Designing a minibinder against a Zn-ribbon protein from Saliniramus

A site built largely from beta strands poses a mixed chemical problem. Its greasy side chains are best hidden from water, while its backbone groups and charged residues need partners if water is taken away. Such a site lay on our target, a putative nucleic-acid-binding protein containing a Zn-ribbon, from Saliniramus.

The target sequence was: MGTAKDLYREGCRKGELRLFKCSECGALEAFARDFCPRCGAPDPSTVRAGGRGVVAAITVAHIAPDPQYRARVPYGICLVDLEEGVRVMGNCSPGIAVGDHVELSFAERGEAYLLQFTATGDEDR

The starting binder, 82 residues long, was: GDDELATIVLTVRYRPKDDDDDEYDVLTVIFTFRRRNKREIARDAAEEYPNFFRIRHFEDVDMDLVVRDPETDRELFRLRVR

The predicted pose of the binder on its target:
Amino acid sequence: MGTAKDLYREGCRKGELRLFKCSECGALEAFARDFCPRCGAPDPSTVRAGGRGVVAAITVAHIAPDPQYRARVPYGICLVDLEEGVRVMGNCSPGIAVGDHVELSFAERGEAYLLQFTATGDEDR
Amino acid sequence: GDDELATIVLTVRYRPKDDDDDEYDVLTVIFTFRRRNKREIARDAAEEYPNFFRIRHFEDVDMDLVVRDPETDRELFRLRVR
């Protein structure tokens, strides 16, 4: 639906990931929807994600007919468990491993935004 | 540490919706994860990948996604996206 998608895109433009929380059942979702997928309630509220999480899964190999992705850095695909309890997929830096602490940024791709995750390193805190 | 790692294999067959070419392209993505929650990771990888692909590639595609356990060669999850 257009309204939730617009809120998501607006957040990305401002450098924030907006999560969608159902006002009726409390379900929290990363994907923009106008109705709660769990209970059907309309008009979810938005919650700004802090952008921090832990890598739950990462690609080992990516074989594709799209050689342009081999040239881009960073290049990898990860699933990240955000601190808010939502799992999202994005690009990641080379060398990211399962269990690493990461933080979110955005890479503009035309009108859309790719989620990007980079290691925060424990010692830099 | 001593944490066990496992893998799953996501095979994606995809085709542009309005292309007059019938052929599907195929790509394979192998995910590594620390704990053996294979079904949860298999589901999440397959469910999240189409949106990731469409944004990264700027293309609306039909997709058939299959996740297999490489140790047993069994199908863990399947998804079709139109």
């Amino acid at each position: 639906m257009g309204t939730a998608k617009d809120l998501y895109r607006e957040g990305c433009r401002k450098g924030e990931l907006r999560l969608f929380k159902c006002s009726e059942c409390g379900a929290l979702e990363a994907f923009a929807r106008d109705f709660c997928p769990r209970c059907g309630a309309p008009d979810p509220s938005t919650v700004r994600a802090g952008g921090r999480g832990v890598v739950a899964a990462i690609t080992v190999a990516h074989i594709a007919p799209d050689p342009q992705y081999r040239a881009r850095v960073p290049y990898g695909i990860c699933l990240v468990d955000l601190e808010e309890g939502v799992r999202v997929m994005g690009n990641c830096s080379p060398g990211i491993a399962v269990g690493d602490h990461v933080e979110l940024s955005f890479a503009e791709r035309g009108e859309a935004y790719l989620l990007q995750f980079t290691a925060t390193g424990d010692e830099d805190r | 540490g001593d944490d066990e790692l496992a893998t799953i294999v996501l095979t994606v067959r995809y085709r542009p919706k309005d292309d007059d070419d019938d052929e599907y392209d195929v790509l394979t993505v192998i995910f590594t994860f620390r704990r053996r929650n294979k079904r949860e990771i298999a589901r999440d990888a397959a469910e999240e990948y189409p949106n990731f692909f469409r944004i990264r590639h700027f293309e609306d595609v039909d997709m058939d996604l299959v996740v297999r356990d490489p140790e047993t060669d069994r199908e863990l999850f399947r998804l079709r996206v139109r």

All structures and changes in binding here came from computation, not measurement.

In the starting model, the binder's second strand made a backbone hydrogen bond with target Ile58. Its first helix ran from target Arg87 across Met89 toward Tyr69. Both chains had a Phe31, so we need to keep those apart. Every mutation was in the binder, and each trial was compared with the baseline, the best design up to that point.

Trial 1. We began in the helix with Ala45 to Val, Glu48 to Leu and Asn51 to Leu. The predicted consequence was preserved binding, and the baseline stayed. Leu48 gave up a hydrogen bond to the backbone of target Met89 but still lay against target Phe31, Val88 and Met89, so nonpolar contact may have compensated. Positions 45 and 51 kept their partners.

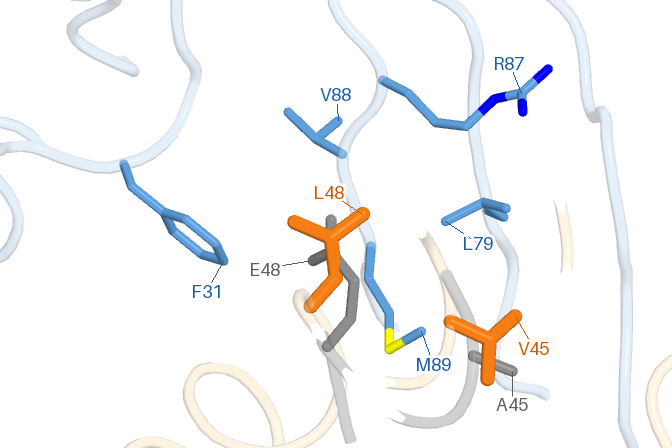
Glu48 to Leu and Ala45 to Val near target Phe31, Leu79 and Met89, with old side chains gray, new ones orange and target residues blue. Only one of the repeated predictions is pictured each time, with dashes for its possible hydrogen bonds; some don't hold up in repeat predictions, and the text doesn't count them.

Trial 2. Binding was computed for Leu27 to Lys, Ile30 to Arg and Asn51 to Ala, which neither helped nor hurt and were not kept. On the second strand, Lys27 found no lasting partner, while Arg30 made a backbone hydrogen bond with target Val60. Ala51 lost touch with target Phe31, suggesting that this contact was dispensable.

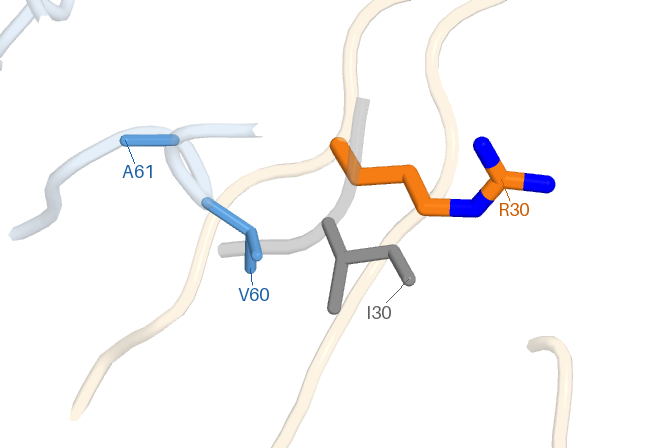
Ile30 to Arg beside target Val60 and Ala61.

Trial 3. The variant with Asp25 to Glu, Ile41 to Val and Tyr49 to Ala underperformed the baseline in predicted binding and was dropped. In the helix, Val41 lost isoleucine's contacts with target Ala57 and Leu79, although Ala49 still met Met89. Smaller side chains probably covered this nonpolar surface less well. Glu25, on the strand, only grazed target Pro65.

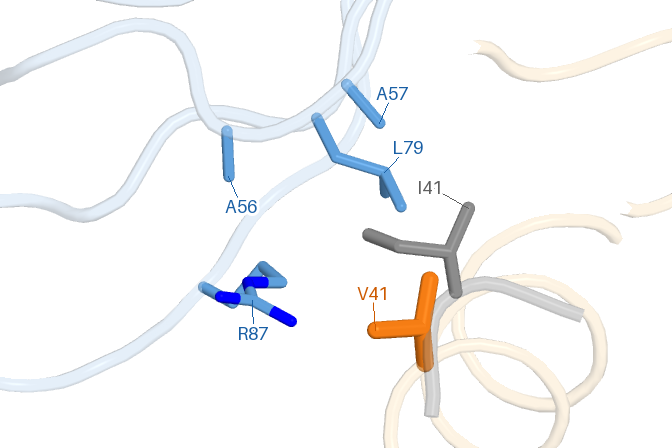
Ile41 to Val near target Ala57, Leu79 and Arg87.

Trial 4. Once Leu27 to Phe and Asp44 to Glu were made, the binder was expected to grip far more loosely than the baseline, which stayed. Phe27 reached target Pro65, and Glu44 retained the salt bridge to target Arg87. However, binder Glu48 lost its hold on target Val88 and the Met89 backbone. Either larger side chain may have nudged the helix.

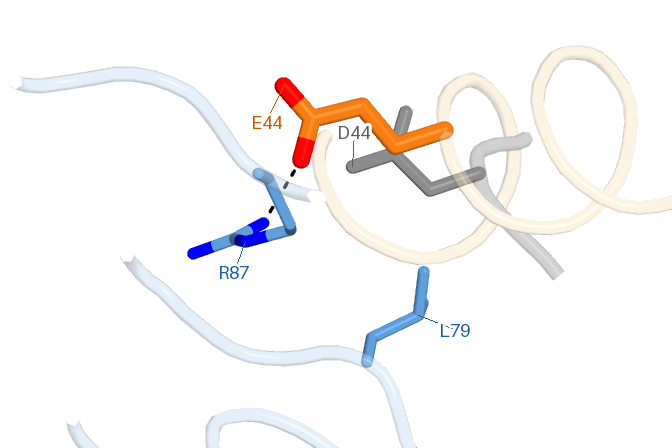
Asp44 to Glu beside target Leu79 and Arg87.

Trial 5. For Thr32 to Tyr, Phe52 to Thr and His57 to Ile, the predicted consequence was greatly weakened binding, and we kept none. The binder could not be placed reliably, so its new contacts were unknown. Phe52 had covered target Ile77, Met89, Gly90 and Asn91, making the loss of that ring one plausible cause.

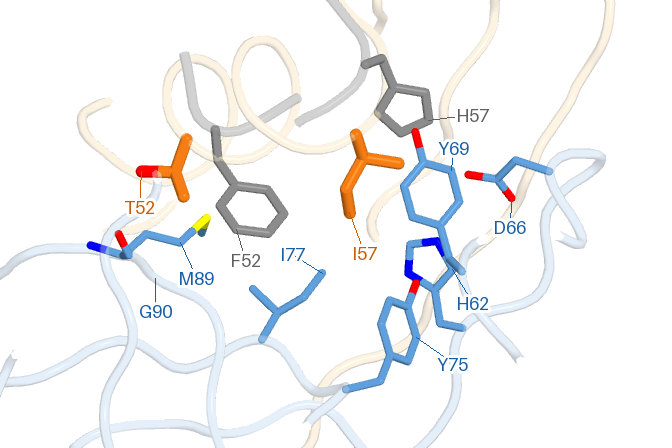
Phe52 to Thr and His57 to Ile, laid onto the earlier pose, near target Tyr69, Ile77 and Met89.

Trial 6. Binding was modelled for Thr32 to Lys and His57 to Phe, which helped, and this became the baseline. Lys32 preserved the backbone bond with target Ile58. Where histidine had met only target Tyr69, Phe57 also lay against Ala64, Pro65 and Asp66. Broader coverage of that loop probably contributed, though neither mutation was tested alone.

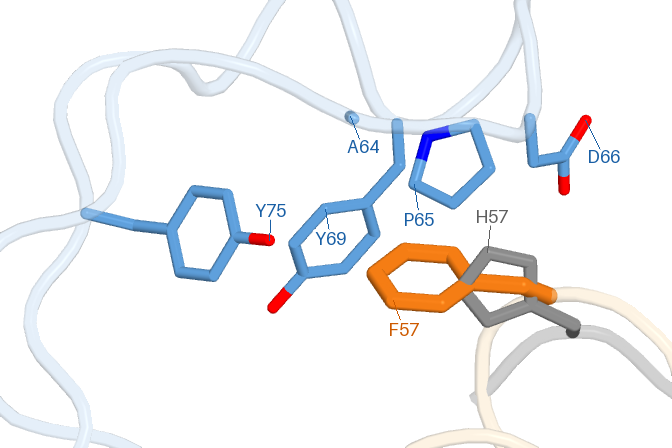
His57 to Phe beside target Ala64, Pro65, Asp66 and Tyr69.

Trial 7. The variant with Asn37 to Glu and Arg56 to His paralleled the baseline in predicted binding and was set aside. Glu37, in a binder loop, gained a salt bridge to target Arg87 but approached the negative Asp81, so attraction and repulsion may have cancelled. His56 lost arginine's hydrogen bonds while staying against target Asn91 and Leu114.

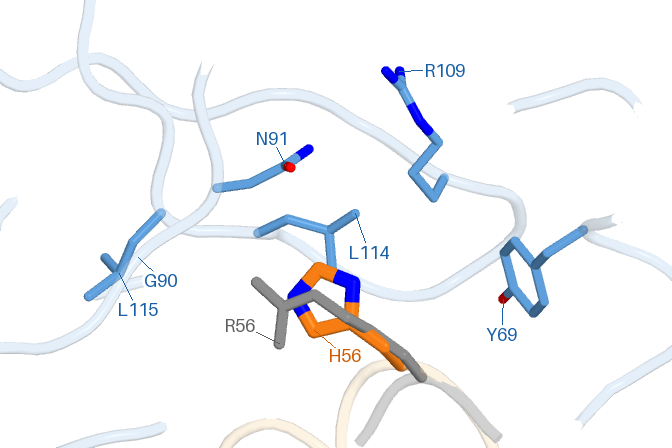
Arg56 to His near target Asn91, Arg109 and Leu114.

Trial 8. With Ile30 to Thr and Phe33 to Asn in place, the modelled grip was much looser, and both were discarded. No dependable arrangement of the complex emerged. Ile30 had made a backbone hydrogen bond to target Thr59, and Phe33 had rested on target Ala57. Since position 30 had tolerated arginine, losing the nonpolar side chain at 33 seemed the likelier cause.

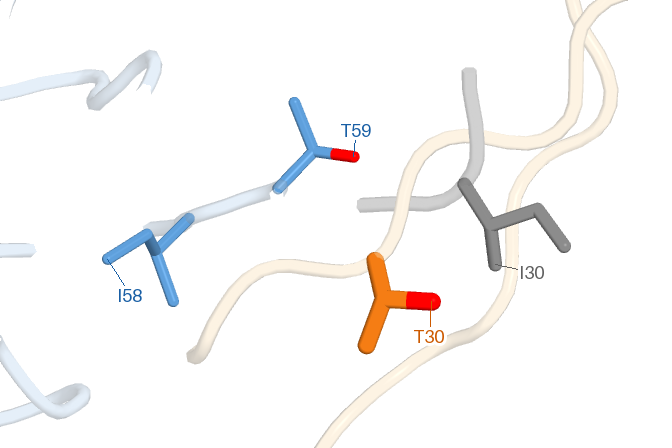
Ile30 to Thr, laid onto the earlier pose, beside target Ile58 and Thr59.

Trial 9. Next came Phe31 to Trp, Glu48 to His and Ile55 to Gln. The predicted consequence was strengthened binding, and all three joined the baseline. Trp31 retained target Ala57, Ile58, Thr59 and Ile77 and added Cys78, Leu79 and Met89, suggesting that its larger ring filled the nonpolar patch better. His48 gained target Phe31 and bonded to the backbone of Arg87 instead of Met89, while Gln55 stayed on target Leu114. The credit could not be divided.

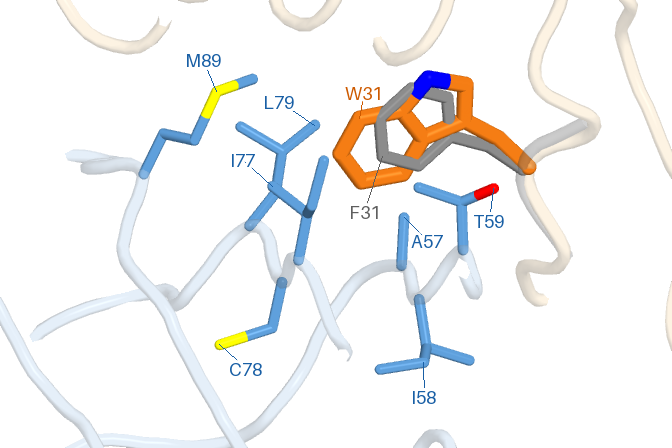
Binder Phe31 to Trp among target Ala57, Ile77, Cys78, Leu79 and Met89.

Trial 10. Binding was computed for Leu5 to Ala, Ile41 to Ala and Phe52 to Met, which hurt and were dropped. Ala5, on the first strand, lost target Val98, and Ala41 lost Ala56, Ala57 and Leu79. Met52 kept target Ile77 and Met89 but left Tyr75, Gly90 and Asn91. Any of these packing losses could have mattered.

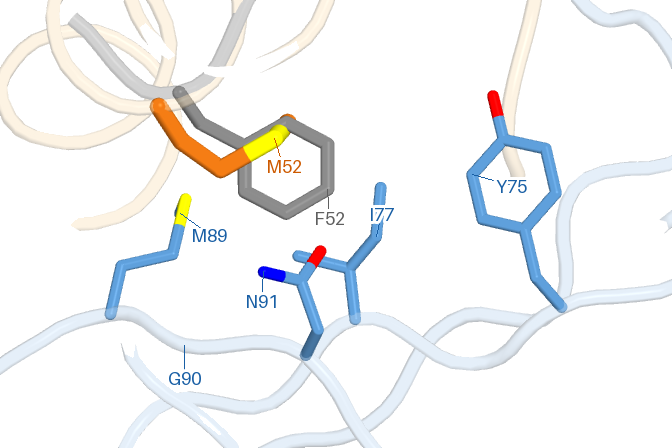
Phe52 to Met near target Tyr75, Ile77, Met89 and Asn91.

Trial 11. The variant with Glu40 to Leu, Asp44 to Arg and His48 to Leu fell far below the baseline in predicted binding and was discarded. The salt bridges to target Arg87 vanished, as did the hydrogen bond to its backbone. Removing those partners and placing another positive charge nearby probably made a poor match for that arginine.

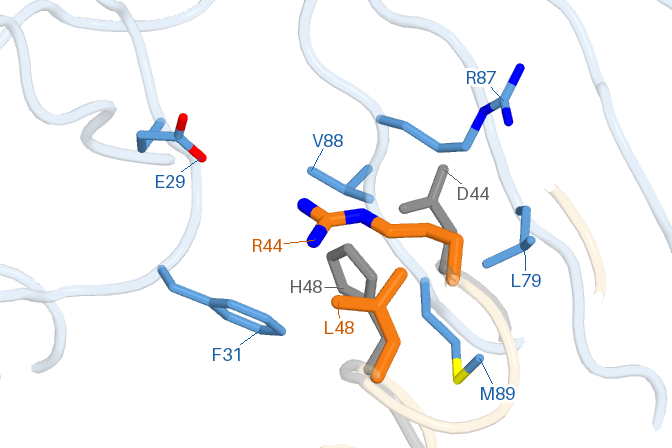
His48 to Leu and Asp44 to Arg near target Phe31, Arg87 and Met89.

Trial 12. Once Glu40 to Thr, Asp44 to Asn and Phe58 to Tyr were made, the binder was expected to grip about as tightly, leaving the baseline unchanged. The salt bridges went again, but Asn44 hydrogen-bonded to target Arg87 and touched Leu79, so a short neutral partner apparently sufficed. Tyr58, in a loop, retained only a faint contact with target Pro65.

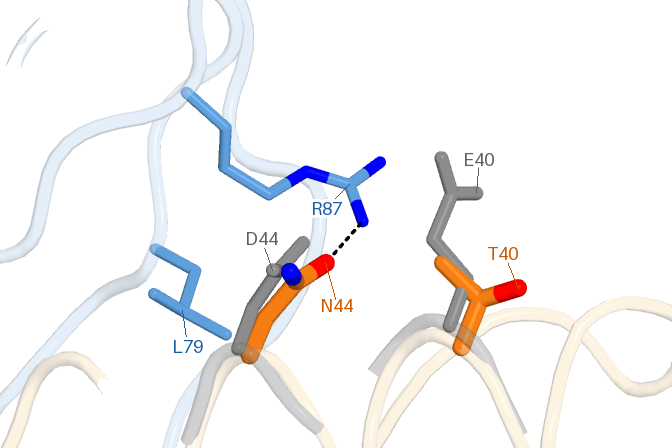
Asp44 to Asn and Glu40 to Thr beside target Leu79 and Arg87.

Trial 13. For Lys32 to Trp, Ala45 to Met and Phe57 to Ile, the computed consequence was much weaker binding, and none was kept. Trp32 added packing against target Ile58 and Thr59, while Met45 merely brushed Leu79. Ile57 kept target Tyr69 but lost Pro65 and Asp66, perhaps because a branched chain could not span the loop as phenylalanine had.

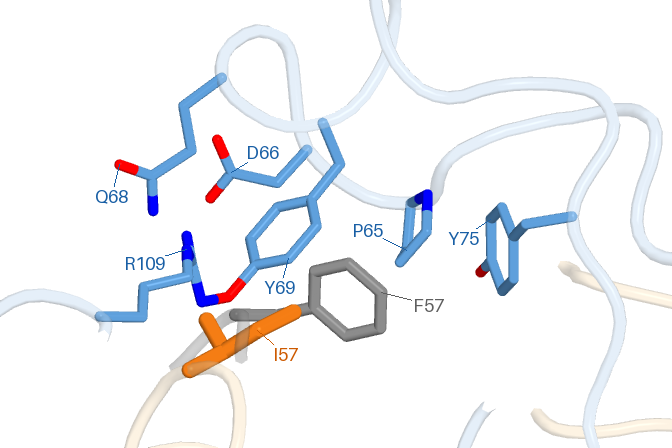
Phe57 to Ile near target Pro65, Asp66 and Tyr69.

Trial 14. Binding was modelled for Glu40 to Arg and Arg56 to His, which made little difference, so the baseline stood. Position 40 lost its salt bridge to target Arg87, which therefore seemed dispensable with binder Asp44 present. His56 traded hydrogen bonds with target Asn91 and Leu115 for others with Tyr69 and Arg109.

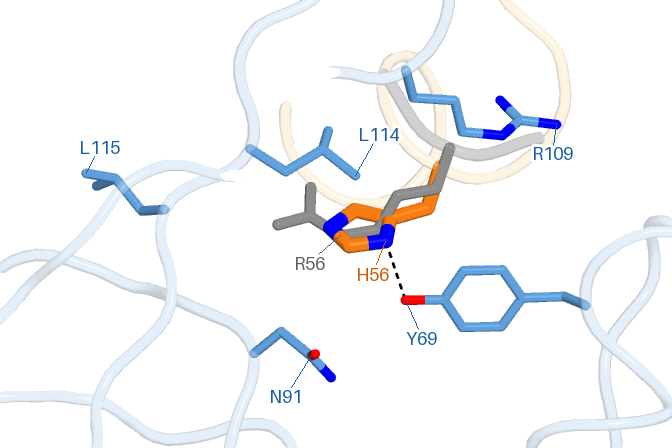
Arg56 to His among target Tyr69, Asn91, Arg109 and Leu115.

Trial 15. The variant with Tyr49 to Arg and Phe52 to Gln trailed the baseline in predicted binding and was dropped. Arg49 only skimmed target Met89, where tyrosine had nestled. Gln52 hydrogen-bonded to target Asn91 but lost Tyr75, Ile77 and Gly90. The new polar bond apparently could not replace the aromatic packing.

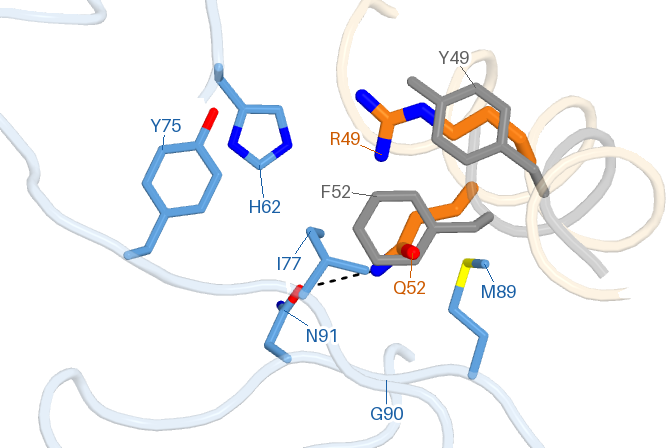
Phe52 to Gln and Tyr49 to Arg near target Ile77, Met89 and Asn91.

Trial 16. After Tyr49 to Val and Phe57 to Tyr, the expected grip was far looser, and the baseline stayed. Val49 scarcely reached target Met89. Tyr57 lost target Pro65 and Tyr69 and only grazed Asp66. Its added hydroxyl may have fitted poorly, though the smaller residue at 49 could also have unsettled the helix.

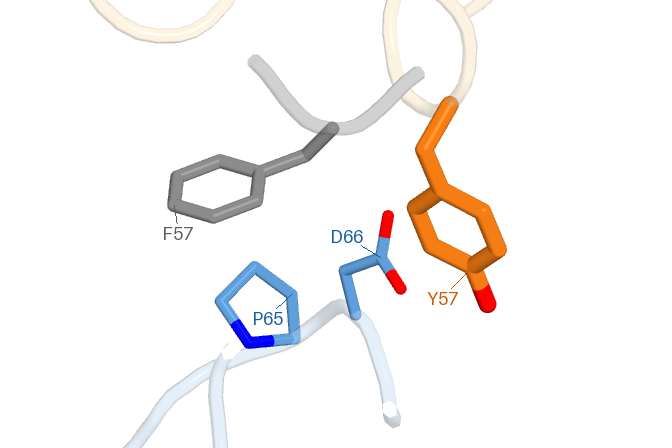
Phe57 to Tyr near target Pro65 and Asp66, with the old binder laid onto the new pose.

Trial 17. For Lys32 to Thr, Asn51 to Val and Arg56 to His, the predicted consequence was preserved binding, and we kept the baseline. Val51 settled against target Phe31, and His56 maintained a hydrogen bond to Asn91. Thr32 still paired with the backbone of target Ile58, suggesting that lysine's side chain had contributed little.

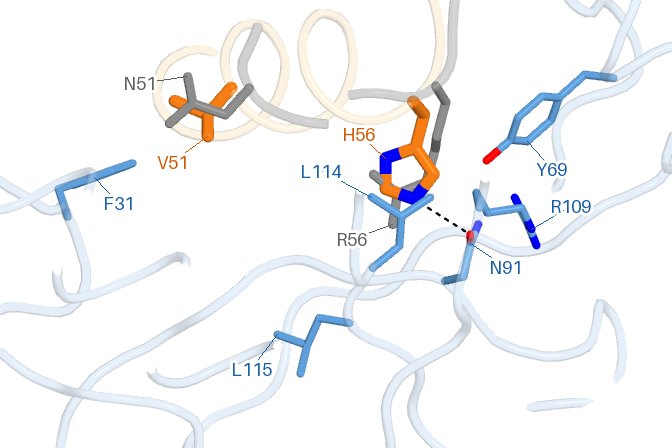
Arg56 to His and Asn51 to Val near target Phe31, Tyr69 and Asn91.

Trial 18. Binding was computed for Glu40 to Thr and Arg56 to His, which neither helped nor hurt and were not adopted. Thr40 replaced the salt bridge to target Arg87 with a hydrogen bond. His56 bonded to target Tyr69 and lay against Asn91 and Leu114. Both positions seemed open to alternative polar contacts.

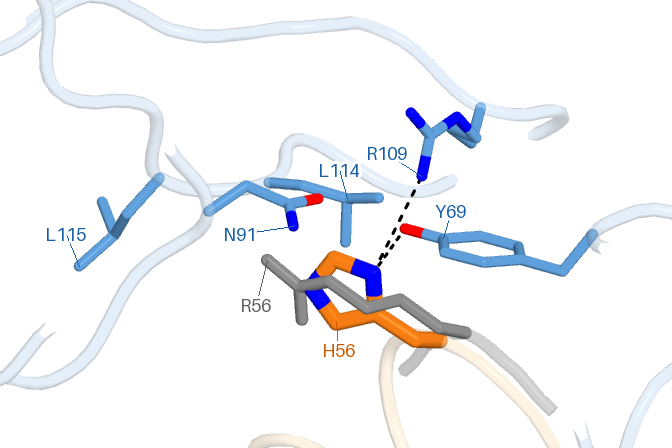
Arg56 to His beside target Tyr69, Asn91 and Leu114.

Trial 19. The variant with Phe33 to Leu and Phe52 to His matched the baseline in predicted binding without replacing it. Leu33 still covered target Ala57. His52 lost target Gly90 and Asn91 but kept Tyr75, Ile77 and Met89, adding a hydrogen bond to Tyr75. A flat ring, even a polar one, appeared to suit this spot.

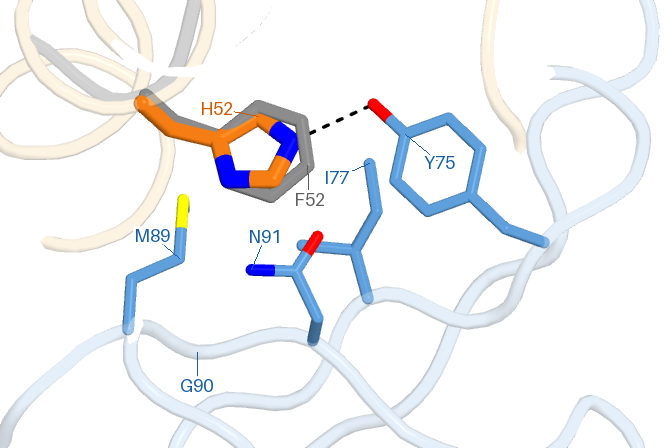
Phe52 to His among target Tyr75, Ile77 and Met89.

The best design overall came from trial 9, and it carried Phe31 to Trp, Thr32 to Lys, Glu48 to His, Ile55 to Gln and His57 to Phe. It was predicted to bind better than the start, with a confidently modelled interface.

Its sequence was: GDDELATIVLTVRYRPKDDDDDEYDVLTVIWKFRRRNKREIARDAAEHYPNFFRQRFFEDVDMDLVVRDPETDRELFRLRVR

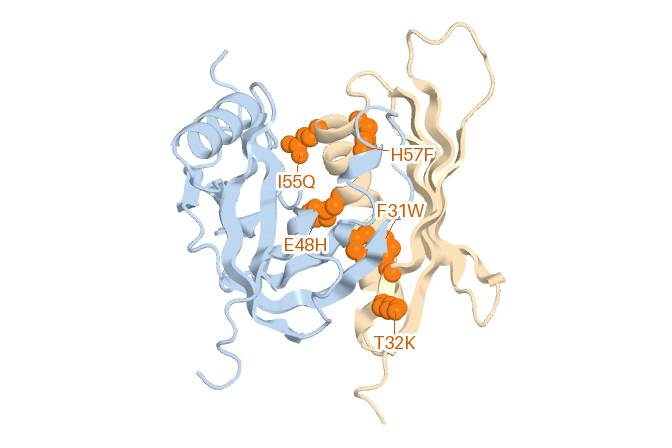
The whole final complex, with the target pale blue, the binder pale orange and side chains that differ from the start as orange spheres.

So what did this target want from a binder? Because mutations came in groups, the preferences at single positions remained inferences. The predictions favored a strand paired with the backbone of target Ile58, carrying a large aromatic at binder position 31 and a nonpolar residue at 33. Along the binder's helix, they favored isoleucine at 41, tyrosine at 49 and a flat ring at 52, together covering target Ala57, Ile77, Leu79 and Met89. Beside target Arg87, they favored a short hydrogen-bond acceptor, aspartate or asparagine, at binder position 44, along with histidine at 48. Against the target loop from Pro65 to Tyr69, they favored phenylalanine at 57.

Binder positions 40, 51 and 56 looked more forgiving. The changes to avoid, as far as the predictions went, were shrinking 41, removing the rings at 49 or 52, putting a long charged side chain at 44 or a small polar one at 33, and exchanging Phe57 for isoleucine or tyrosine.